# A nanobody against a transglutaminase-like domain

The target is a transglutaminase-like domain-containing protein from the Terrabacteria group, and the sequence used may be only one domain of it. The site in question is formed mostly by loops, with contributions from helices and strands.

Target sequence: MNFSIHCRQIEKAKAAYEFVRDEIPHTWDIQSKRVTCHASEVLTYKEGICYAKSNLLAALLRSQGIPTGFCYQRLMLFDTPDKGYCIHALNAVFLQSLNKWIRLDSRGNKTGIDAQFSLDHERLAFHTQQESDEVDYPLIYDKPHPKTMSVLKEHTDAIEMYKHHLPETL

Starting nanobody (VHH): EVQLVESGGGLVQAGGSLRLSCAASGSTLSTSLNRWYRQAPGKQRELVASISDGGSIEYVDSVKGRFTISRDNAENTLYLQMNSLKPEDTAVYYCWDLPKGPMLQDYWGQGTQVTVSS

Every structure and outcome described here is a computational prediction, not a measurement. Residues are numbered sequentially along each chain, not by an antibody scheme. All substitutions are in the nanobody, and each trial is compared with the parent, the best design so far. The starting nanobody has no reliable pose on the target.

## The CDR3 loop

Trial 1 changes Gly101 to Glu, and predicted binding is reduced. A flexible position gains an acidic side chain, but neither version docks convincingly, so no contact explains the difference.

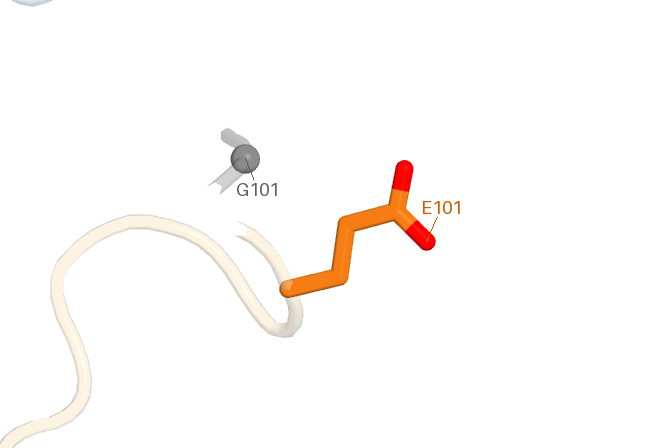
Gly101 to Glu, with the old binder laid onto the new pose and no target residue near enough to draw; close-ups show old side chains in gray, new ones in orange and target residues in blue. Only one of the repeated predictions is pictured each time, with dashes for its possible hydrogen bonds; the description keeps to bonds found in a majority of the models.

Trial 2 combines Pro102 to Arg, Met103 to Leu and Leu104 to Gly, which also reduces predicted binding. The loop trades a rigid proline for a charge and gains a glycine, still without a dependable pose.

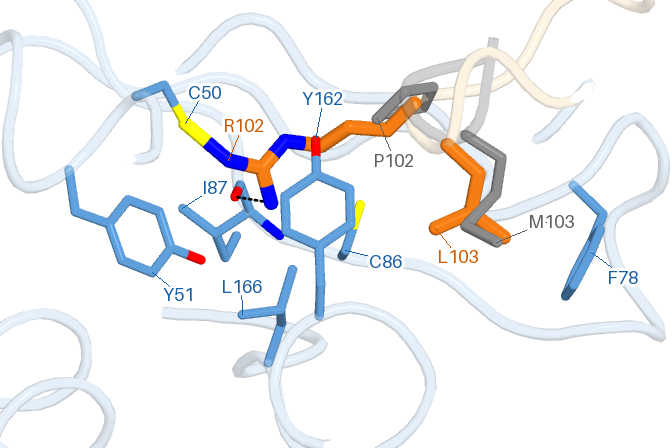
Pro102 to Arg and Met103 to Leu, with target residues including Phe78, Cys86 and Tyr162.

In trial 3, Trp96 to Ser, Gly101 to Phe and Met103 to Val leave predicted binding reduced. Aromatic bulk moves from the base of CDR3 toward its tip, but again there is no trustworthy interface to interpret.

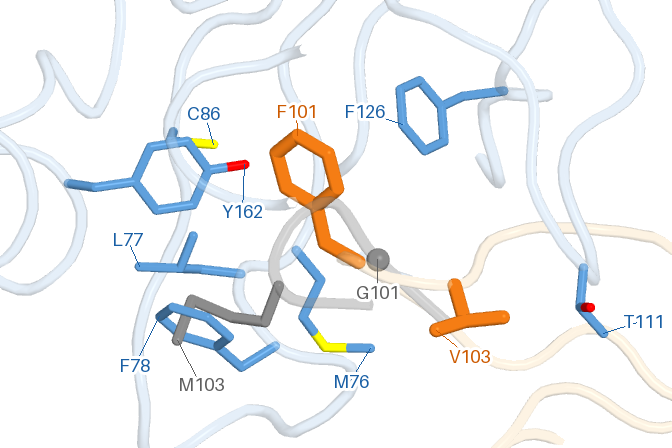
Gly101 to Phe and Met103 to Val, with target residues including Met76, Leu77, Phe78 and Phe126.

## CDR1 and CDR3

Trial 4 brings Ser27 to Arg, Lys100 to His and Leu104 to Asp. Predicted binding is improved, and a definite pose appears. His100 rests against target Phe126 and hydrogen-bonds to the backbone of target His127. Asp104 forms a salt bridge with target Lys110, although it also lies near the like charge of target Asp29. Arg27, in CDR1, only grazes target Asp79. The CDR3 contacts look more substantial, but no substitution can be credited alone. All three are carried forward in the new parent.

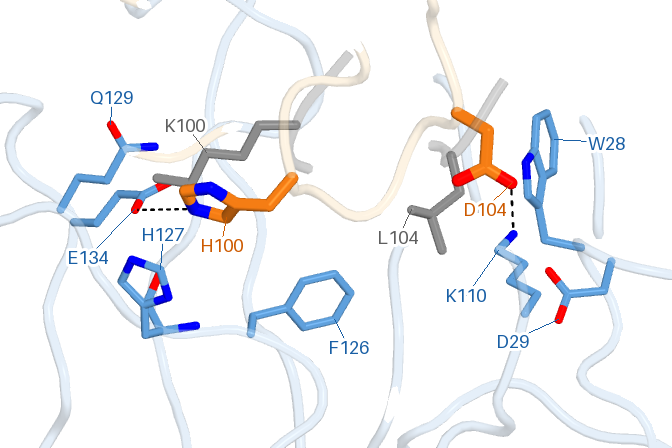
Lys100 to His and Leu104 to Asp, with target residues including Asp29, Lys110, Phe126 and His127.

Met103 to Tyr, in trial 5, reduces predicted binding. The methionine lies against target Trp28, Leu77, Phe78 and Tyr162, and its backbone hydrogen-bonds to that of Leu77. Tyrosine keeps all of this except the packing on Tyr162. A flexible, unbranched chain probably fits this largely aromatic pocket better than a rigid ring does.

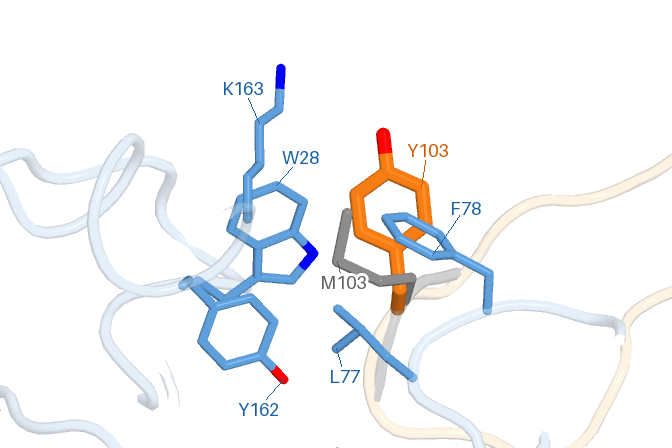
Met103 to Tyr, with target Trp28, Leu77, Phe78, Tyr162 and Lys163.

Trial 6 makes Thr28 to Leu, Met103 to Val and Tyr107 to Val, and predicted binding is greatly reduced. The pose is no longer reliable. In the parent, the nanobody's Thr28 just brushes target Gln129, while Tyr107 packs against and hydrogen-bonds to target Asp79. Valine cannot make that side-chain bond at 107 and may be too short for the pocket at 103, so either could contribute.

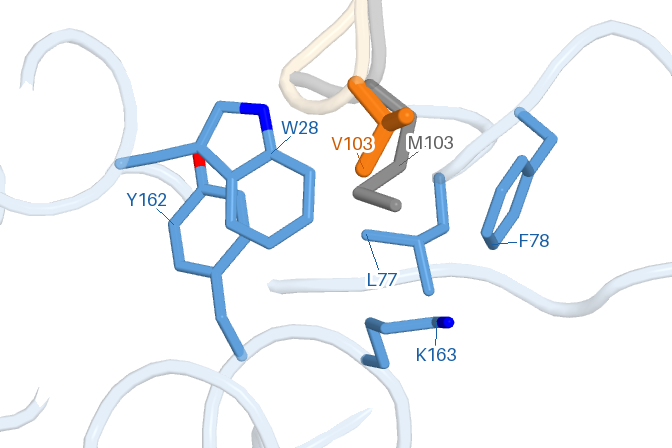
Met103 to Val, with target Trp28, Leu77, Phe78, Tyr162 and Lys163.

With Gly26 to Asp, Arg27 to Asp and Leu33 to Val in trial 7, predicted binding is sharply reduced and the pose becomes uncertain. These CDR1 residues make only glancing contacts in the parent: Gly26 with target Thr80, Arg27 with target Asp79, and Leu33 with target Thr111 and Gly112. Repulsion between the new carboxylates and Asp79 is a plausible cause, though the shorter side chain at 33 may also matter.

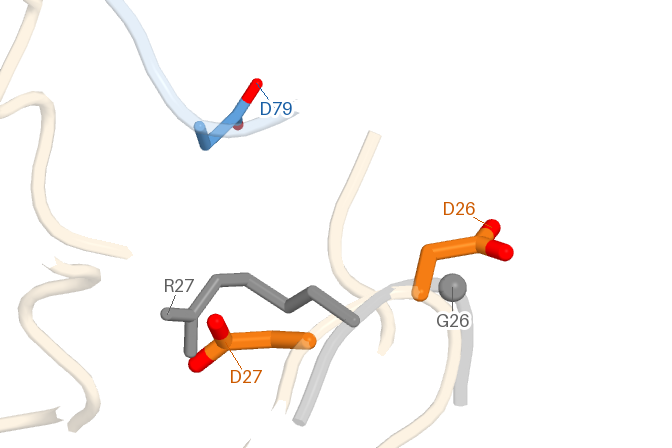
Gly26 to Asp and Arg27 to Asp beside target Asp79, with the variant laid onto the parent's pose.

## The tip of CDR3 and its surroundings

Trial 8 changes only Gly101 to Leu. Predicted binding is reduced, and the nanobody no longer docks reliably. The glycine makes little contact with target Met76 and Phe126, so there is hardly any packing to lose. Its value more likely lies in its small size or in the backbone conformations it allows.

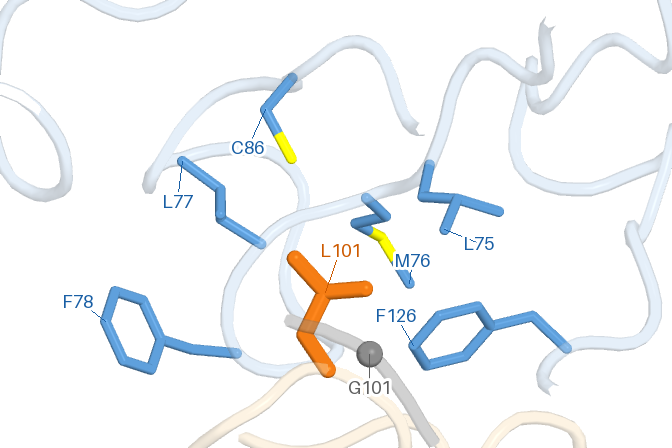
Gly101 to Leu, with target residues including Met76, Leu77, Phe78 and Phe126.

Pro102 to Arg alone, in trial 9, reduces predicted binding. The proline nestles against target Leu75, Leu77, Cys86 and Tyr162, with a backbone hydrogen bond to Tyr162. Arginine keeps that bond, packs against target Leu75, Cys86 and Phe126, and adds backbone hydrogen bonds to target Met76 and Leu77.

The pose shifts, however. Arg27 gains a salt bridge to target Asp79 and Asp53 a hydrogen bond to target Gln129, while Thr31, Leu98 and His100 lose their packing on target Gln129, Thr111 and Phe126, respectively. The new polar bonds apparently do not make up for the lost fit of a compact nonpolar ring.

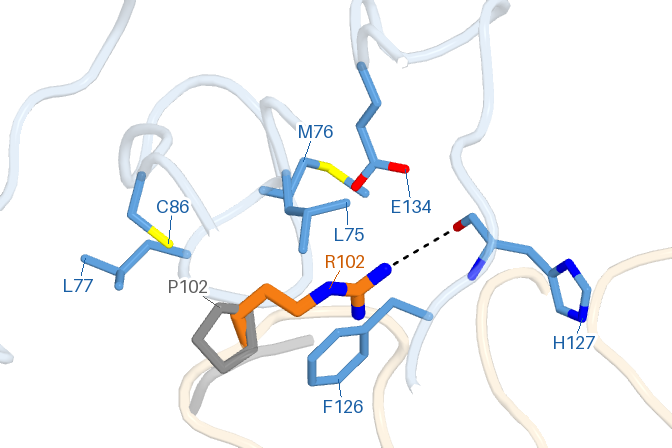
Pro102 to Arg, with target residues including Leu75, Met76, Leu77, Cys86 and Phe126.

Trial 10 combines Asp53 to Tyr, Gly101 to Thr and Pro102 to Gly, and predicted binding is strongly reduced. No dependable pose remains. Asp53, in CDR2, has only a marginal contact with target His127 in the parent. The CDR3 changes are likelier causes, since they add bulk at 101 and remove the ring that fills the hydrophobic patch at 102.

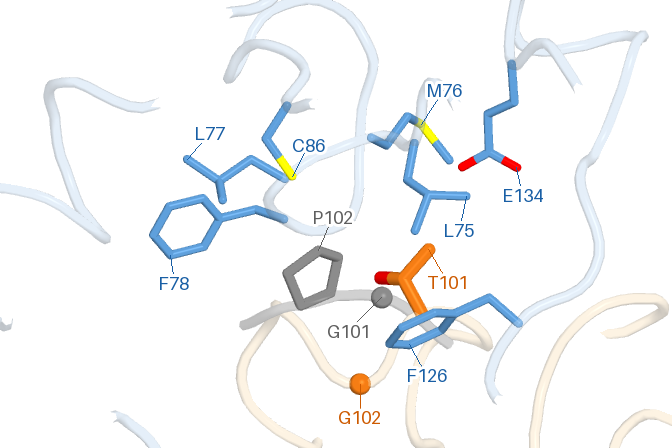
Gly101 to Thr and Pro102 to Gly laid onto the parent's pose, with target residues including Leu75, Leu77, Cys86 and Phe126.

In trial 11, Thr31 to Ile, Asp53 to Thr and Pro102 to Asp greatly reduce predicted binding. The docking again becomes unreliable. The parent's Thr31 packs against and hydrogen-bonds to target Gln129, and isoleucine has no hydroxyl to offer. Aspartate at 102 would also put a charge against target Leu75 and Leu77. These effects cannot be separated.

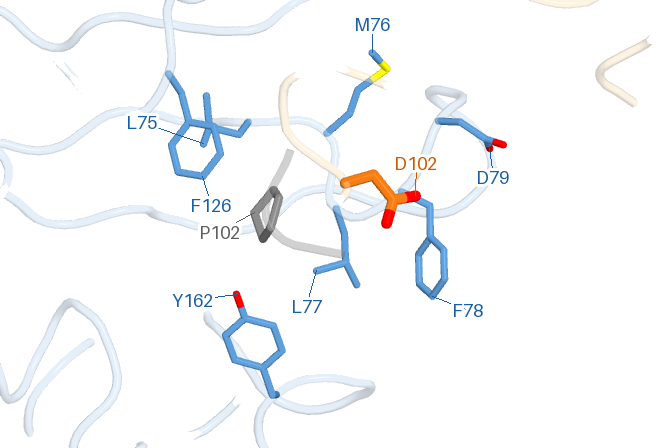
Pro102 to Asp laid onto the parent's pose, with target residues including Leu75, Leu77 and Tyr162.

Trial 12 makes Arg35 to Leu, Met103 to Ile and Tyr107 to Gln. Predicted binding is much reduced, with no convincing pose. Arg35 only skims target Thr111 in the parent, whereas the other two positions are well engaged. Isoleucine branches near the backbone and may fit the methionine's pocket poorly, and glutamine lacks the ring that lies against target Asp79.

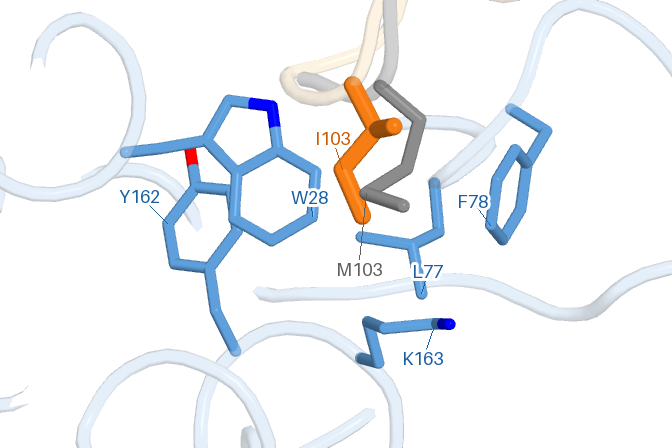
Met103 to Ile, with target Trp28, Leu77, Phe78, Tyr162 and Lys163.

Arg27 to Lys, Trp96 to Gln and Pro102 to Ile, in trial 13, also leave predicted binding greatly reduced and the pose undefined. Lysine preserves the charge near target Asp79, and the parent's Trp96 has only light contact with target Thr111. Isoleucine keeps 102 nonpolar, so proline's shape and backbone constraint may matter too, although losing the tryptophan could itself unsettle the loop.

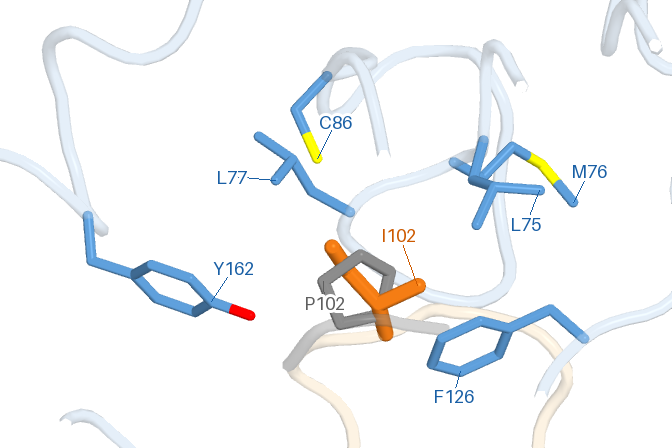
Pro102 to Ile, with target residues including Leu75, Leu77, Cys86 and Tyr162.

Trial 14 changes only Pro102 to Glu, and predicted binding is severely reduced. This single substitution is enough to lose the reliable pose. It presumably both loosens the loop and brings a carboxylate to the hydrophobic surface of target Leu75, Leu77 and Cys86, where shedding water would be costly.

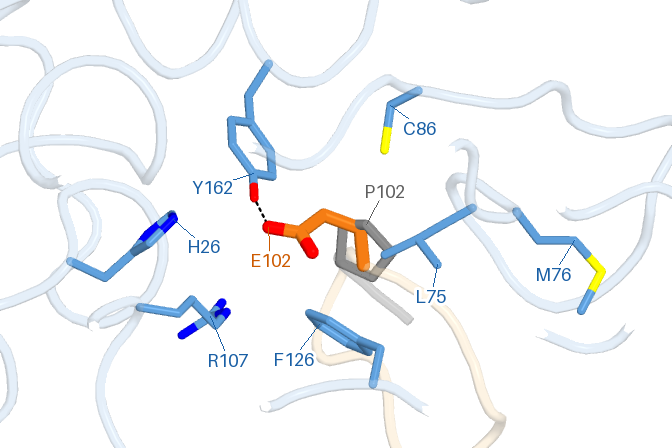
Pro102 to Glu, with target residues including Leu75, Cys86, Phe126 and Tyr162.

## CDR2 and the length of CDR3

Trial 15 brings Asp53 to Glu, Asp104 to Gly and Gln105 to Phe, and predicted binding is improved. Glycine gives up the salt bridge to target Lys110 but also removes the charge beside target Asp29, and it lightly touches target Leu77, Phe78 and Lys110. Glu53 grazes target Gln129 instead of His127. Phe105 has no consistent contact, where the glutamine brushed target Asp79.

The pose shifts. Arg27 now packs against target Asp79 and forms a salt bridge with it, and Thr31 hydrogen-bonds to its backbone. Thr31, Leu98 and His100 lose their packing on target Gln129, Thr111 and Phe126. Trial 9 has similar changes with the opposite outcome, so the Arg27 salt bridge alone is an unlikely explanation. Relief of repulsion or extra loop freedom may help. All three substitutions pass into the new parent.

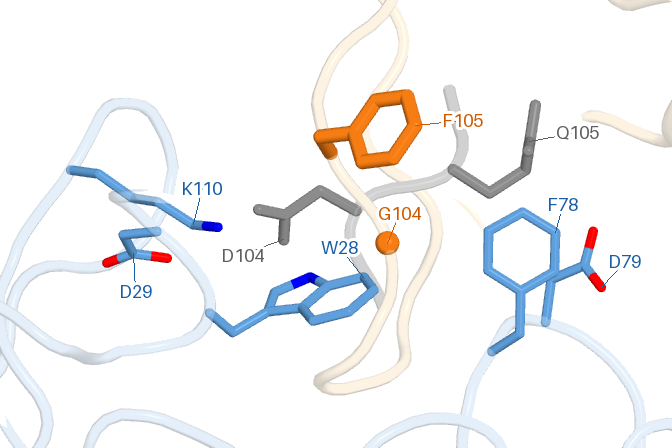
Asp104 to Gly and Gln105 to Phe, with target Trp28, Asp29, Phe78, Asp79 and Lys110.

With Leu98 to Val, Gly101 to Val and Pro102 to His in trial 16, predicted binding is greatly reduced. The pose can no longer be trusted. In this parent, Leu98 lies against target Gly112, Gly101 makes a backbone hydrogen bond with target Phe78, and Pro102 packs against target Leu75, Leu77, Cys86 and Phe126. The result fits the earlier sensitivity of 101 and 102, without isolating either.

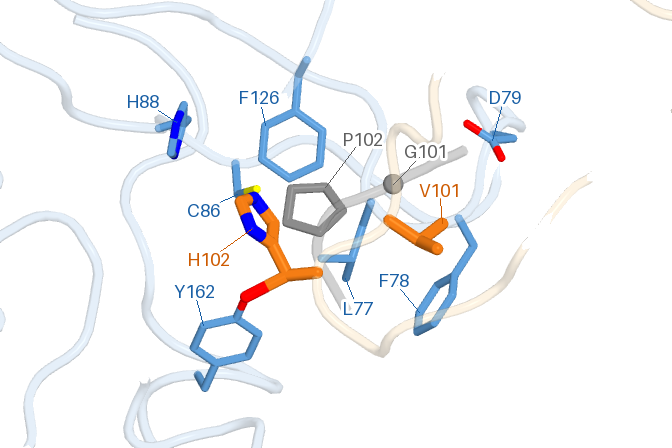
Gly101 to Val and Pro102 to His, with target residues including Leu77, Phe78, Cys86 and Phe126.

Trial 17 changes Glu53 to Met, and predicted binding is greatly improved. Where the glutamate only grazes target Gln129, methionine packs against it. A long, uncharged side chain can probably cover this surface without the cost of desolvating a carboxylate. Thr31 also gains packing on target Asp79, and Leu33 on target Gly112, while His100 loses its packing on target Gln129 and Pro102 its backbone hydrogen bond to target Tyr162. Met53 is carried forward.

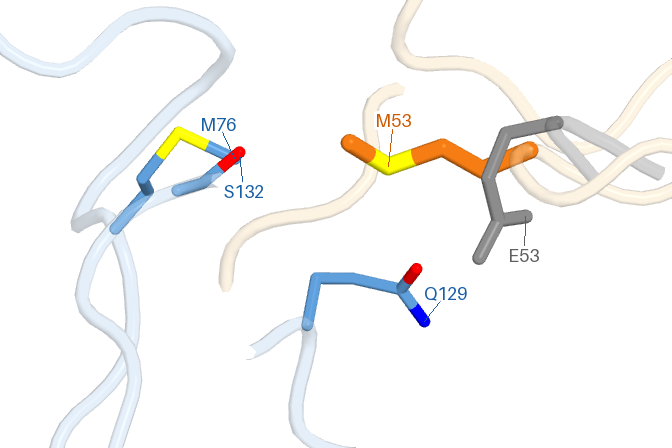
Glu53 to Met, with target Met76, Gln129 and Ser132.

In trial 18, Pro99 to Phe, Met103 to Ile and Phe105 to Ile sharply reduce predicted binding. Phe99 extends the proline's contact with target Phe78 to Met76 and Asp79. Ile103 stays in the pocket but loses the packing on target Lys163 and the backbone hydrogen bond to target Trp28. Phe105, which in this parent lies against target Trp28, Asp29 and Gln31, gives way to an isoleucine that contacts target Phe78 and Asp79 instead.

The pose shifts. Met53 gains packing on target His127, Leu98 on target Thr111, and Pro102 regains its bond to target Tyr162. However, Arg27 loses its salt bridge to target Asp79, and Thr31 its hydrogen bond and packing there. Bulk from CDR3 may be displacing CDR1 from that residue.

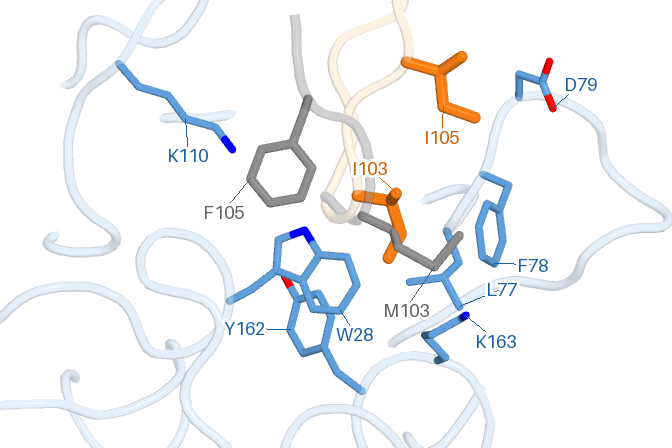
Met103 to Ile and Phe105 to Ile, with target residues including Trp28, Phe78, Asp79 and Tyr162.

## The interface as a whole

The best design is that of trial 17, with a confidently modelled interface and predicted binding greatly improved over the start. It carries Ser27 to Arg, Asp53 to Met, Lys100 to His, Leu104 to Gly and Gln105 to Phe.

Final nanobody: EVQLVESGGGLVQAGGSLRLSCAASGRTLSTSLNRWYRQAPGKQRELVASISMGGSIEYVDSVKGRFTISRDNAENTLYLQMNSLKPEDTAVYYCWDLPHGPMGFDYWGQGTQVTVSS

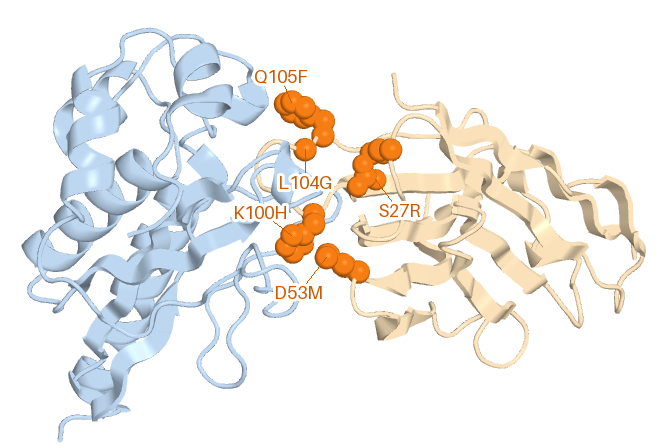
The whole final complex, with the target in pale blue, the nanobody in pale orange and side chains that differ from the start as orange spheres.

The predictions favor a CDR3 tip of Gly101, Pro102 and Met103 against the target segment from Leu75 to Phe78. Glycine and methionine make backbone hydrogen bonds with target Phe78 and Leu77. Proline supplies a compact ring against target Leu75, Leu77, Cys86 and Phe126, and methionine a flexible nonpolar chain among target Trp28, Leu77, Phe78, Tyr162 and Lys163. In CDR2, they favor uncharged methionine over glutamate at 53, against target Gln129.

The supporting positions are less well isolated. Arg27 and Thr31 offer a positive charge and a hydrogen bond to target Asp79. His100 packs against target Met76 and hydrogen-bonds to target Glu134, and Pro99 rests on target Phe78. Leu33, Trp96 and Leu98 provide nonpolar cover around target Thr111 and Gly112, and Phe105, following the flexible Gly104, lays a ring against target Trp28, Asp29 and Gln31.

The predictions argue against added bulk at 101, charge at 102 and tyrosine at 103. More tentatively, since these come only in combinations, they disfavor branched side chains at 103 and acidic CDR1 residues near target Asp79.